Substitutions in an antibody Fv against a bacterial tail assembly chaperone

The target is a bacterial tail assembly chaperone, or possibly one domain of it: MEKILYIDGKPVKLKSTGAFMLRYKQQFHRDALKDLYKLQEAVEEETNEETGETVQIIKDIEALNLEIFFDMIWTLAKTANPQIPPAMEWLDTFDEFPLEEILPEALKLIMASMGSTVESKKK

The starting Fv, with heavy and light chains each numbered sequentially, is: VH: QVQLQQSGAELARPGASVKLSCKASGYTSELLFINWVKQRTGQGLEWIGEILVEYDLSYYNEKFKGKATLTADKSSSTAYMQLSSLTSEDSAVYFCTRVDGLFIFSERPLEYWGQGTLVTVSA VL: QAVVTQESALTTSPGETVTLTCRSSTGAVRTSHKANWVQEKPDHLFTGLIGGTSNRFPGVPARFSGSLIGDKAALTITGAQTEDEAIYFCALWYSRRFVFGGGTKLTVL

Here is the predicted structure of the unmutated complex.
């Protein structure tokens, strides 16, 4: 699964594969599922009144663990483009990095690649 | 079919501790979230907390911090709840119920319930 | 602290349509509250009916439906049957925790 977002006027390709958890662990030495579980403190679901779709939005920016957020976004970007620099250097290439626009799309990609590991089984 | 088998009734004295179990089987997700619920006679239901069995990660209703301790054994798909410093107010039926998936990706379905464990605290 | 309120008791007759409601003290109930409806029959037999506001679980009779009506979550039983006599709990999700209503005792005469 992949998507292009426009961040700071630049096209940024984000990609998630079945290797997301392993790549995250190798890069940051942390468990992606544990970090996703912790991210829950700062987000909640909101329903689009016109489409009926639900998305995860940032409810409490002060509760958002920025390290987890940026590390996950970078992992998605690195998967799409192996030539990007380490996370801090990469983030420094942006003058603006709109968290509230990026997080919902990133979570969709992560969910799609992790399949039944993180989703409820539909019956 | 998902099944949740709970341990048998407990009779305890004030000040003692008891440990309840909830064994899950038949689930299709790789992650097992067990929620614990208290029902006192003539009272409604109170949510105690949740445990992600595979990672032994738990989150508590603030009211039950210090009273309840959630642990797990992933090899047997069993969740445990220890109730400490028992009082007559802890006399209740305690249920486990299964929830699929991380909450940020999940509809939090309370589909499957254990049969309940009666805890009686008397002098 | 959020409080979830349900009717304490309702009476209906076989074949009638009855609607149970679930109100949140924090405001309107929305799909993000992931309303669940759970049936309790004698001897503490708990069975989930509806999750995610309107998603009927497999094996639950089609006469049970969930929705949002006004500011409340609602469980509608279209064509109630005598075996539907039970206590019905709603549960609302508030980001990291469920809060249960007090339960509605449904009598079918």
């Amino acid at each position: 699964m992949e998507k292009i977002l426009y961040i700071d006027g630049k096209p940024v390709k984000l990609k998630s594969t079945g290797a997301f958890m392993l790549r995250y662990k190798q890069q940051f030495h942390r468990d992606a599922l544990k970090d996703l579980y912790k991210l829950q403190e700062a987000v909640e679901e909101e329903t689009n009144e016109e489409t009926g779709e639900t998305v995860q939005i940032i409810k409490d920016i002060e509760a958002l663990n920025l390290e987890i957020f940026f590390d996950m976004i970078w992992t998605l970007a690195k998967t799409a483009n192996p030539q990007i620099p380490p996370a801090m250097e990469w983030l420094d290439t942006f003058d603006e990095f709109p968290l509230e626009e990026i997080l919902p799309e990133a979570l969709k990609l992560i969910m799609a690649s992790m399949g039944s590991t993180v989703e409820s089984k539909k019956k | 079919q998902v099944q949740l088998q709970q341990s048998g009734a407990e009779l305890a004295r004030p000040g003692a501790s008891v440990k309840l179990s909830c064994k899950a089987s038949g689930y299709t997700s790789e992650l097992l979230f067990i929620n614990w619920v208290k029902q006192r006679t003539g009272q409604g239901l109170e949510w105690i907390g949740e445990i992600l069995v595979e990672y032994d990660l738990s989150y508590y209703n603030e009211k039950f911090k210090g009273k309840a301790t959630l642990t797990a054994d992933k090899s047997s798909s069993t969740a445990y709840m220890q109730l400490s410093s028992l009082t007559s107010e802890d006399s209740a039926v305690y249920f486990c119920t299964r929830v699929d998936g991380l909450f940020i990706f999940s509809e939090r379905p309370l589909e499957y319930w254990g049969q309940g464990t009666l805890v009686t605290v008397s002098a | 602290q959020a409080v979830v309120t349900q009717e304490s008791a309702l009476t209906t007759s076989p074949g009638e349509t009855v609607t149970l409601t679930c109100r949140s003290s924090t405001g309107a109930v929305r799909t993000s509250h992931k309303a669940n409806w759970v049936q309790e029959k004698p001897d503490h037999l708990f069975t989930g009916l509806i999750g995610g506001t309107s998603n009927r679980f497999p094996g639950v009779p089609a006469r049970f439906s969930g929705s949002l009506i006004g500011d409340k979550a609602a469980l509608t039983i279209t064509g109630a049957q005598t075996e539907d006599e039970a206590i019905y709990f709603c549960a609302l999700w508030y980001s990291r925790r469920f809060v249960f209503g007090g339960g509605t005792k449904l009598t079918v005469l």

Every structure and binding outcome here comes from computation rather than experiment.

What is the effect on binding of changing heavy Glu50 to Phe and light Arg96 to His? Very unfavourable: predicted binding suffers greatly. In the starting design, heavy Glu50 hydrogen-bonds to target Tyr37, while light Arg96 lies against target Gln40 and forms a salt bridge with Glu41. The variant cannot be placed reliably on the target. Losing those polar pairings is a plausible cause, though this step cannot separate the substitutions. The starting design remains the current lead.

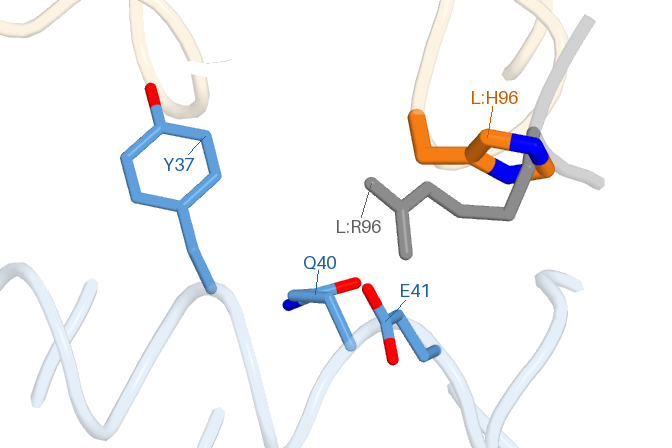
Light Arg96 to His beside target Tyr37, Gln40 and Glu41, with the old side chain gray, the new one orange and target residues blue. Only one of the repeated predictions is pictured each time, with dashes for its possible hydrogen bonds; only those that persist from model to model count as bonds in the text.

Good or bad for binding: heavy Glu107 to Asp? Neither, by prediction. The substitution shortens an acidic CDR-H3 side chain while keeping its charge, and neither version makes lasting contact with the target. The current lead stays.

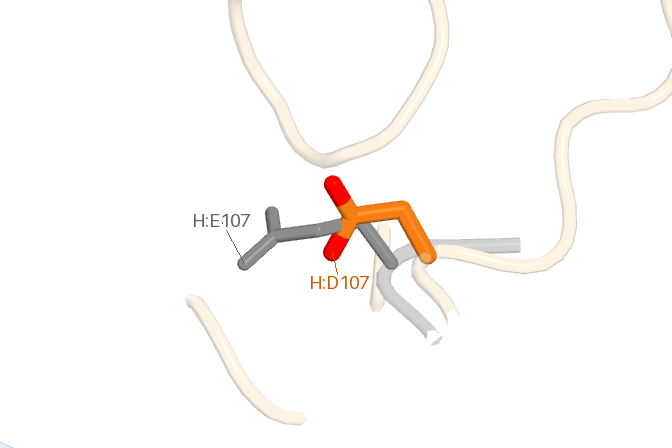
Heavy Glu107 to Asp, with no target residue near enough to draw.

Is heavy Ile104 to Pro a neutral change as far as binding goes? Yes, it is predicted to be neutral, and it is not kept. The CDR-H3 isoleucine rests against target Leu36, Gln40 and Gln56, whereas proline meets Tyr37 in a shifted pose. Heavy Phe103 moves from target Gln40 to Met111 and Met114, and heavy Phe105 picks up Gln40, so the new contacts may offset the lost ones.

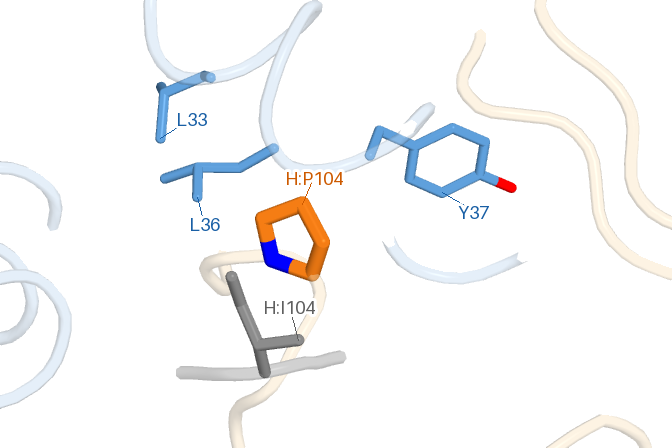
Heavy Ile104 to Pro near target Leu33, Leu36 and Tyr37, with the old binder laid onto the new pose.

Do heavy Leu57 to His and heavy Tyr59 to Leu leave binding better or worse than in the current lead? Worse, in the prediction, and both are dropped. In CDR-H2, Leu57 lies against target Lys34 and Tyr37, while Tyr59 only grazes Tyr37. The variant has no dependable pose. A polar histidine may suit that surface less well than leucine, but either substitution could be responsible.

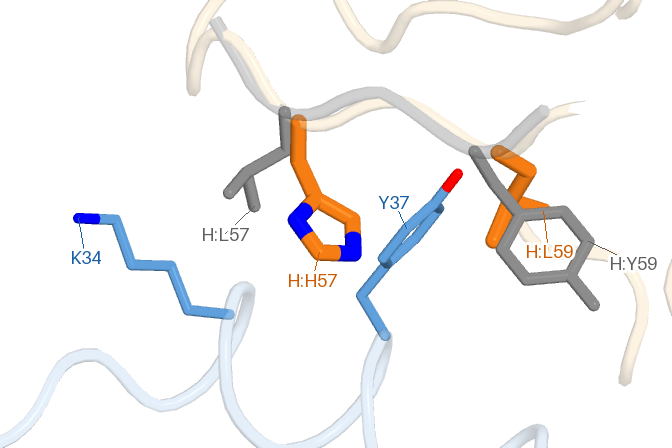
Heavy Leu57 to His and Tyr59 to Leu near target Lys34 and Tyr37, with the variant laid onto the earlier pose.

How does heavy Phe105 to Asn affect binding? Predicted binding is essentially unaltered, so the current lead stands. The CDR-H3 phenylalanine contacts target Leu36 and Met111, and asparagine keeps only Met111. The pose shifts, and heavy Leu57 reaches target Lys38. A large aromatic side chain appears dispensable here.

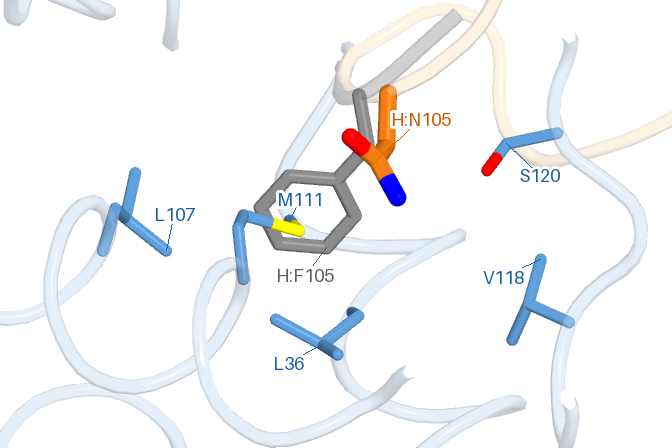
Heavy Phe105 to Asn among target Leu36, Leu107, Met111 and Val118.

Are heavy Ser29 to Ile and light Thr31 to His good or bad for binding? Neither good nor bad, as modelled, and neither is kept. Heavy position 29, in CDR-H1, has no stable contact before or after. In CDR-L1, Thr31 skims target Thr47 and Thr54, and histidine skims Thr47 alone, so little changes at the interface.

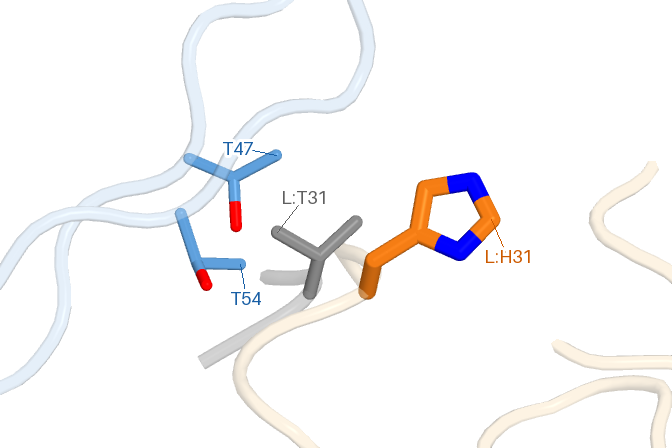
Light Thr31 to His beside target Thr47 and Thr54.

Is heavy Glu50 to Tyr neutral for binding? No, it is predicted to be severely detrimental and is discarded. The glutamate that hydrogen-bonds to target Tyr37 is gone, and no reliable pose emerges. This time the CDR-H2 position changes alone. Tyrosine can also form hydrogen bonds, so the site probably depends on glutamate's particular size, geometry or charge.

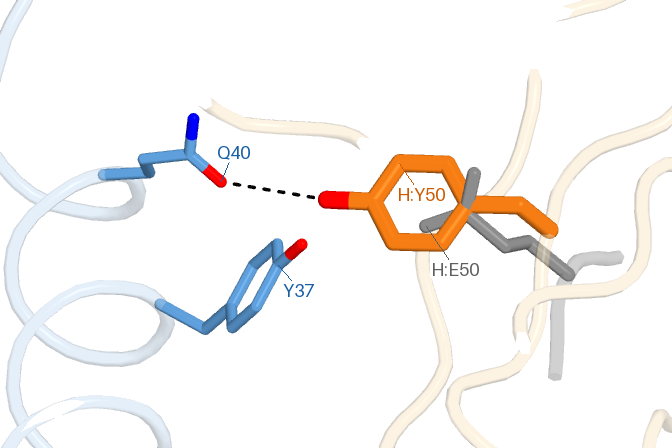
Heavy Glu50 to Tyr beside target Tyr37 and Gln40.

Is binding better or worse with heavy Tyr112 to Pro and light Ser32 to Gly? Neither; computed binding looks about equal, and the current lead is unchanged. Heavy position 112, at the end of CDR-H3, holds no steady contact in either form. In CDR-L1, Ser32 brushes target Glu45 and Thr47, and glycine adds only a faint touch on Thr54.

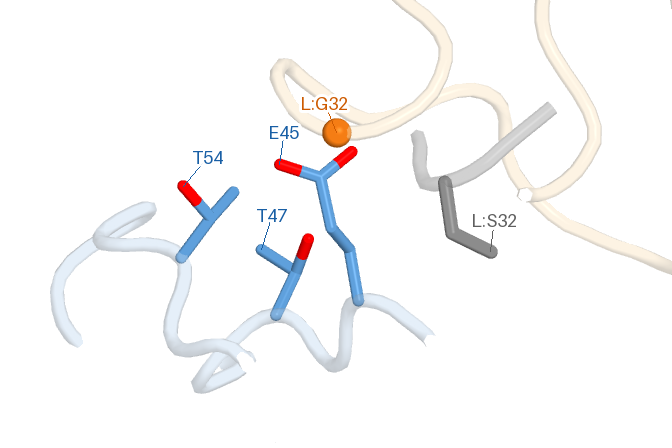
Light Ser32 to Gly near target Glu45, Thr47 and Thr54.

What do heavy Glu50 to Val and heavy Tyr55 to Lys do to binding? Predicted binding suffers badly, and the pair is rejected. These CDR-H2 substitutions remove a hydrogen-bond partner of target Tyr37 and a ring that rests on target Asp31 and Lys34. The variant's placement is too uncertain to read new contacts. Losing Glu50 could suffice, given the earlier steps, so the effect of the lysine is unknown.

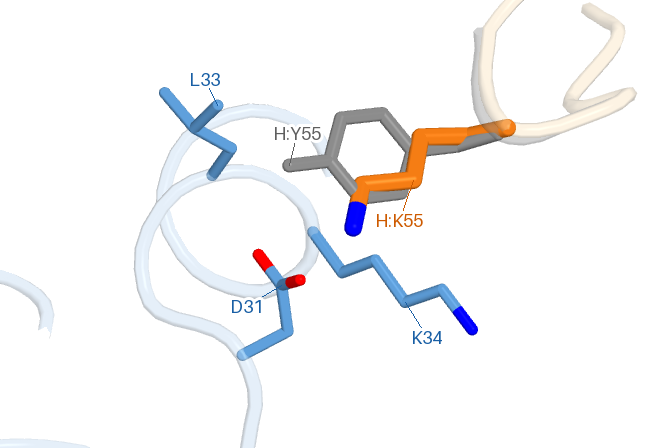
Heavy Tyr55 to Lys near target Asp31, Leu33 and Lys34, with the variant laid onto the earlier pose.

Good or bad for binding: heavy Tyr112 to Phe? Neither, according to the prediction, so tyrosine stays. The substitution removes a hydroxyl from a position that has no persistent target contact with either ring, consistent with its earlier tolerance of proline.

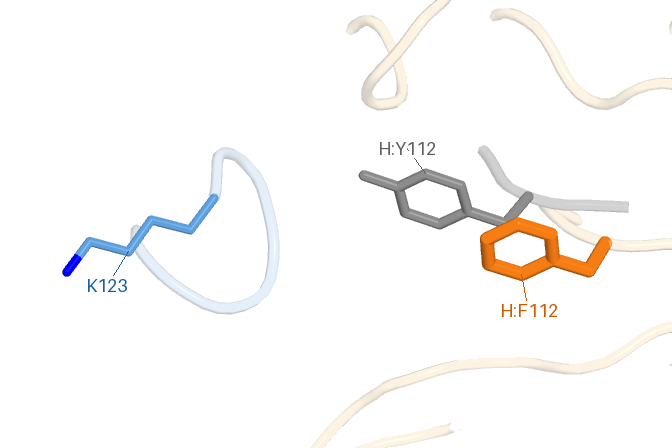
Heavy Tyr112 to Phe, shown with target Lys123.

Are heavy Phe33 to Leu and light Thr31 to Asn neutral together? No, they are predicted to be beneficial, and the variant becomes the current lead. In CDR-H1, Phe33 rests on target Tyr37, which leucine hardly reaches. Light Asn31 replaces glancing contacts with target Thr47 and Thr54 by a hydrogen bond to the Gly52 backbone. Light Ser32 gains a backbone hydrogen bond with target Thr47, heavy Phe105 gains target Gln56, and heavy Phe103 loses target Gln40. The new hydrogen bonds may explain the gain, but neither substitution is tested alone.

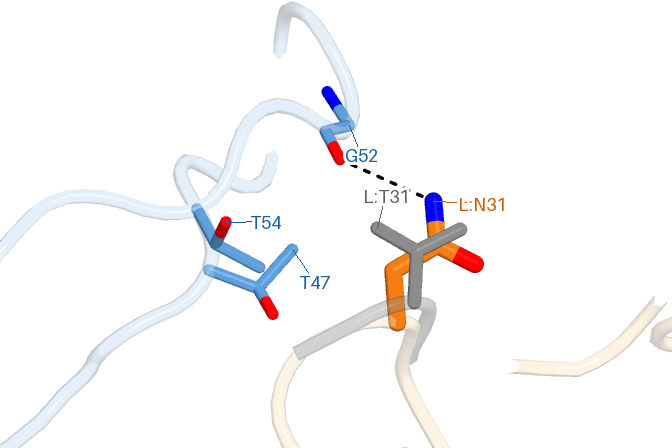
Light Thr31 to Asn near target Thr47, Gly52 and Thr54, with the old binder laid onto the new pose.

Does heavy Thr28 to Ile leave binding better or worse than in the current lead? Better, as computed, and it is carried forward. Neither residue at this CDR-H1 position contacts the target consistently, so local contacts do not explain the result. The pose does shift: heavy Leu102 gains target Gly115, and heavy Phe105 trades target Gln56 for Tyr37.

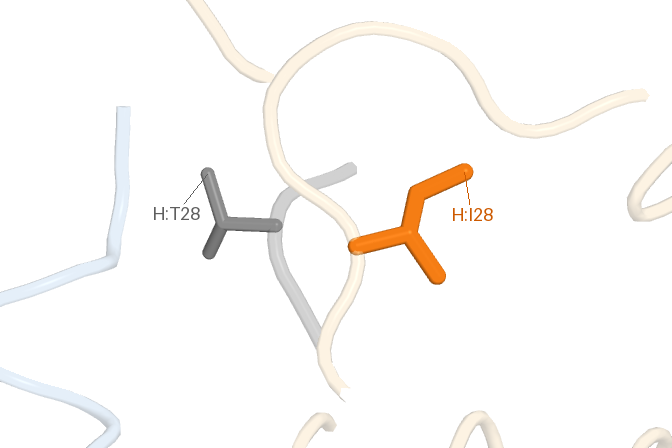
Heavy Thr28 to Ile, with no target residue near enough to draw.

How does binding respond to heavy Leu31 to Ala with heavy Phe105 to Gly? Favourably: predicted binding improves, and both join the current lead. In CDR-H1, Leu31 sits against target Leu33, while alanine just grazes Leu33 and Val118. Heavy Phe105 contacts target Leu36, Tyr37, Gln40 and Met111, while glycine only brushes Gln56 and Met111. However, heavy Leu102 now reaches target Leu36 and Met111, and heavy Phe103 reaches target Leu33. Removing bulk may let these neighbours settle onto the hydrophobic helical surface, outweighing the hydrogen bonds lost from heavy Tyr55 to target Asp31 and from light Asn31 to target Thr47.

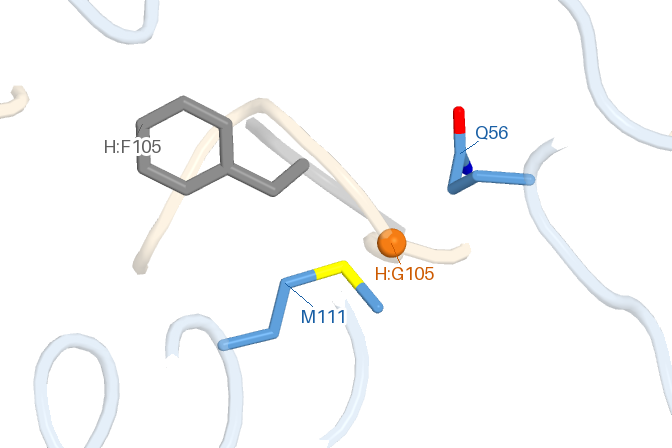
Heavy Phe105 to Gly near target Gln56 and Met111, with the old binder laid onto the new pose.

Good or bad for binding: heavy Ala31 to Leu with heavy Phe103 to Pro? Very bad, by prediction, and neither is kept. The restored leucine contacts target Leu33 and Val118. Heavy Phe103 spans target Leu33, Leu36, Tyr37 and Gln40, but proline retains only Tyr37. Heavy Ile104 gains target Leu39, heavy Leu102 loses target Leu36, and heavy Glu107 approaches the like-charged target Glu45. Losing the ring and constraining the loop are likely costs, though the leucine may contribute.

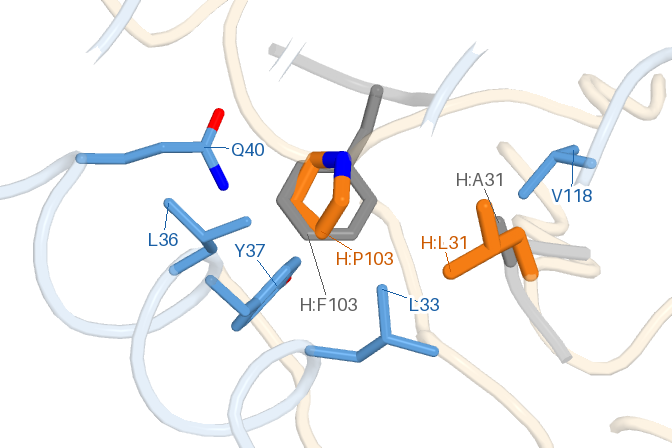
Heavy Phe103 to Pro and Ala31 to Leu among target Leu33, Leu36, Tyr37, Gln40 and Val118.

Is light Ser95 to Tyr a neutral change for binding? No, it is beneficial in the prediction and enters the current lead. The CDR-L3 serine hydrogen-bonds to target Glu44. Tyrosine instead bonds to the backbone of target Glu41 and lies against Glu41 and Lys59. Its ring probably helps by covering the carbon stretches of these charged side chains while still offering a hydroxyl. Elsewhere, heavy Glu30 gains contact with target Leu33, and heavy Tyr59 loses target Glu41.

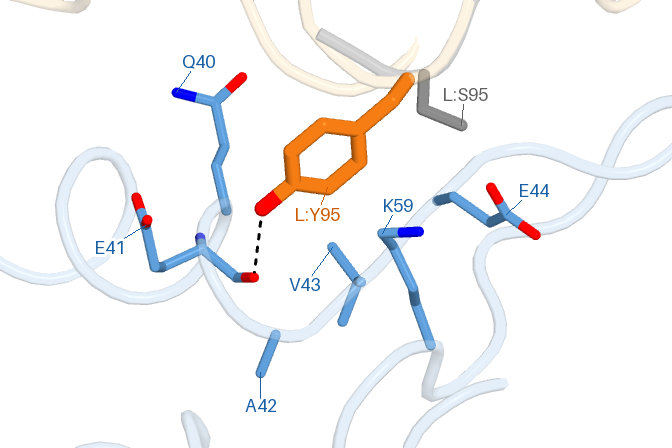
Light Ser95 to Tyr beside target Gln40 through Glu44 and Lys59.

With heavy Gly26 to Ala, does the Fv bind the target better or worse than the current lead does? Worse, as modelled, so glycine stays. This CDR-H1 glycine faintly touches target Lys123, and alanine has no lasting contact. Heavy Glu30 loses target Leu33 and heavy Ile104 loses target Gln56, although heavy Tyr55 regains its hydrogen bond to target Asp31. Glycine may permit a loop shape that alanine disfavours.

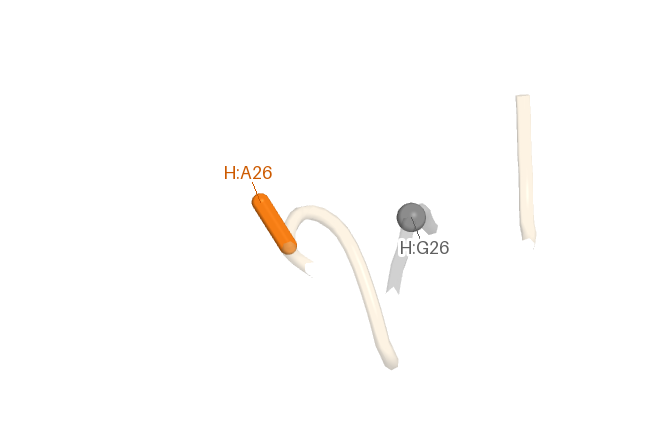
Heavy Gly26 to Ala, with no target residue near enough to draw.

What is the effect on binding of heavy Ile104 to Tyr with light Arg30 to Tyr? Strongly unfavourable: predicted binding falls far below the current lead's, and both are dropped. Heavy Ile104 contacts target Leu36, Gln56, Leu107 and Met111. Tyrosine there loses Leu107 but adds Gln40, Val43 and hydrogen bonds to the Leu36 and Gln40 backbone. In CDR-L1, replacing Arg30 preserves contact with target Thr47 but removes the salt bridge to Glu49. Heavy Tyr55 bonds to target Asp31 and light Tyr95 reaches target Glu44, yet heavy Glu30, heavy Leu102 and light Asn31 lose target Leu33, Leu36 and Gly52, respectively. The missing salt bridge, crowding by the heavy-chain tyrosine, or both may outweigh the additions.

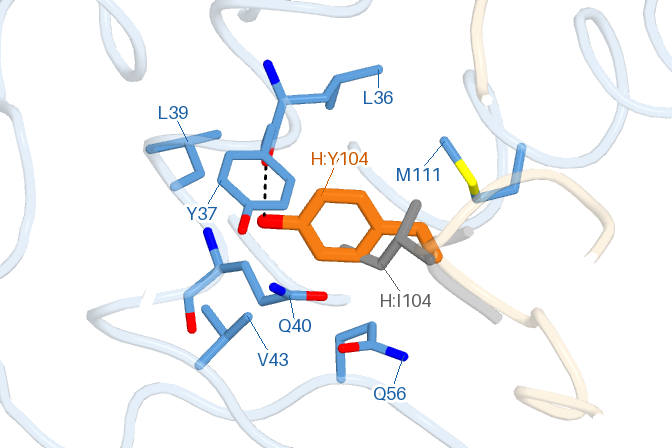
Heavy Ile104 to Tyr among target Leu36, Gln40, Val43, Gln56 and Met111.

The best design carries heavy Thr28 to Ile, Leu31 to Ala, Phe33 to Leu and Phe105 to Gly, plus light Thr31 to Asn and Ser95 to Tyr. It has a confidently modelled interface and is predicted to bind far better than the start: VH: QVQLQQSGAELARPGASVKLSCKASGYISEALLINWVKQRTGQGLEWIGEILVEYDLSYYNEKFKGKATLTADKSSSTAYMQLSSLTSEDSAVYFCTRVDGLFIGSERPLEYWGQGTLVTVSA VL: QAVVTQESALTTSPGETVTLTCRSSTGAVRNSHKANWVQEKPDHLFTGLIGGTSNRFPGVPARFSGSLIGDKAALTITGAQTEDEAIYFCALWYYRRFVFGGGTKLTVL

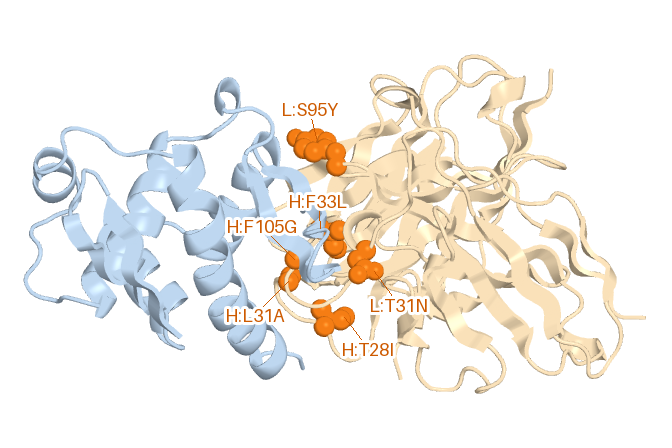
The final complex, with the target pale blue, the binder pale orange and side chains that differ from the start as orange spheres.

Against this target, the predictions favour a hydrophobic CDR-H3, with heavy Leu102, Phe103 and Ile104 covering the helical surface around target Leu33, Leu36 and Met111. Small residues at heavy 31 and 105 are favoured as a pair, perhaps because they make room. Target Tyr37 is a focal point, hydrogen-bonded by heavy Glu50 and light Arg96 and flanked by heavy Leu52, Leu57 and Phe103.

Around that core, the predictions favour complementary polar groups. Light Arg30, Lys34 and Arg96 pair with target Glu49, Glu45 and Glu41, respectively, and heavy Glu30 pairs with target Lys121. Light Asn31 and Tyr95 hydrogen-bond to the target backbone, while the backbone of heavy Tyr27 and Ile28 meets that of target Lys123.

The clearest changes to avoid are replacing heavy Glu50 and putting alanine at heavy Gly26. Paired substitutions that remove heavy Leu57, heavy Phe103, or heavy Ile104 with light Arg30 also lower predicted binding, though individual blame is uncertain. Added bulk is favoured in some places, as at light 95, but its new contacts need weighing against those its neighbours lose.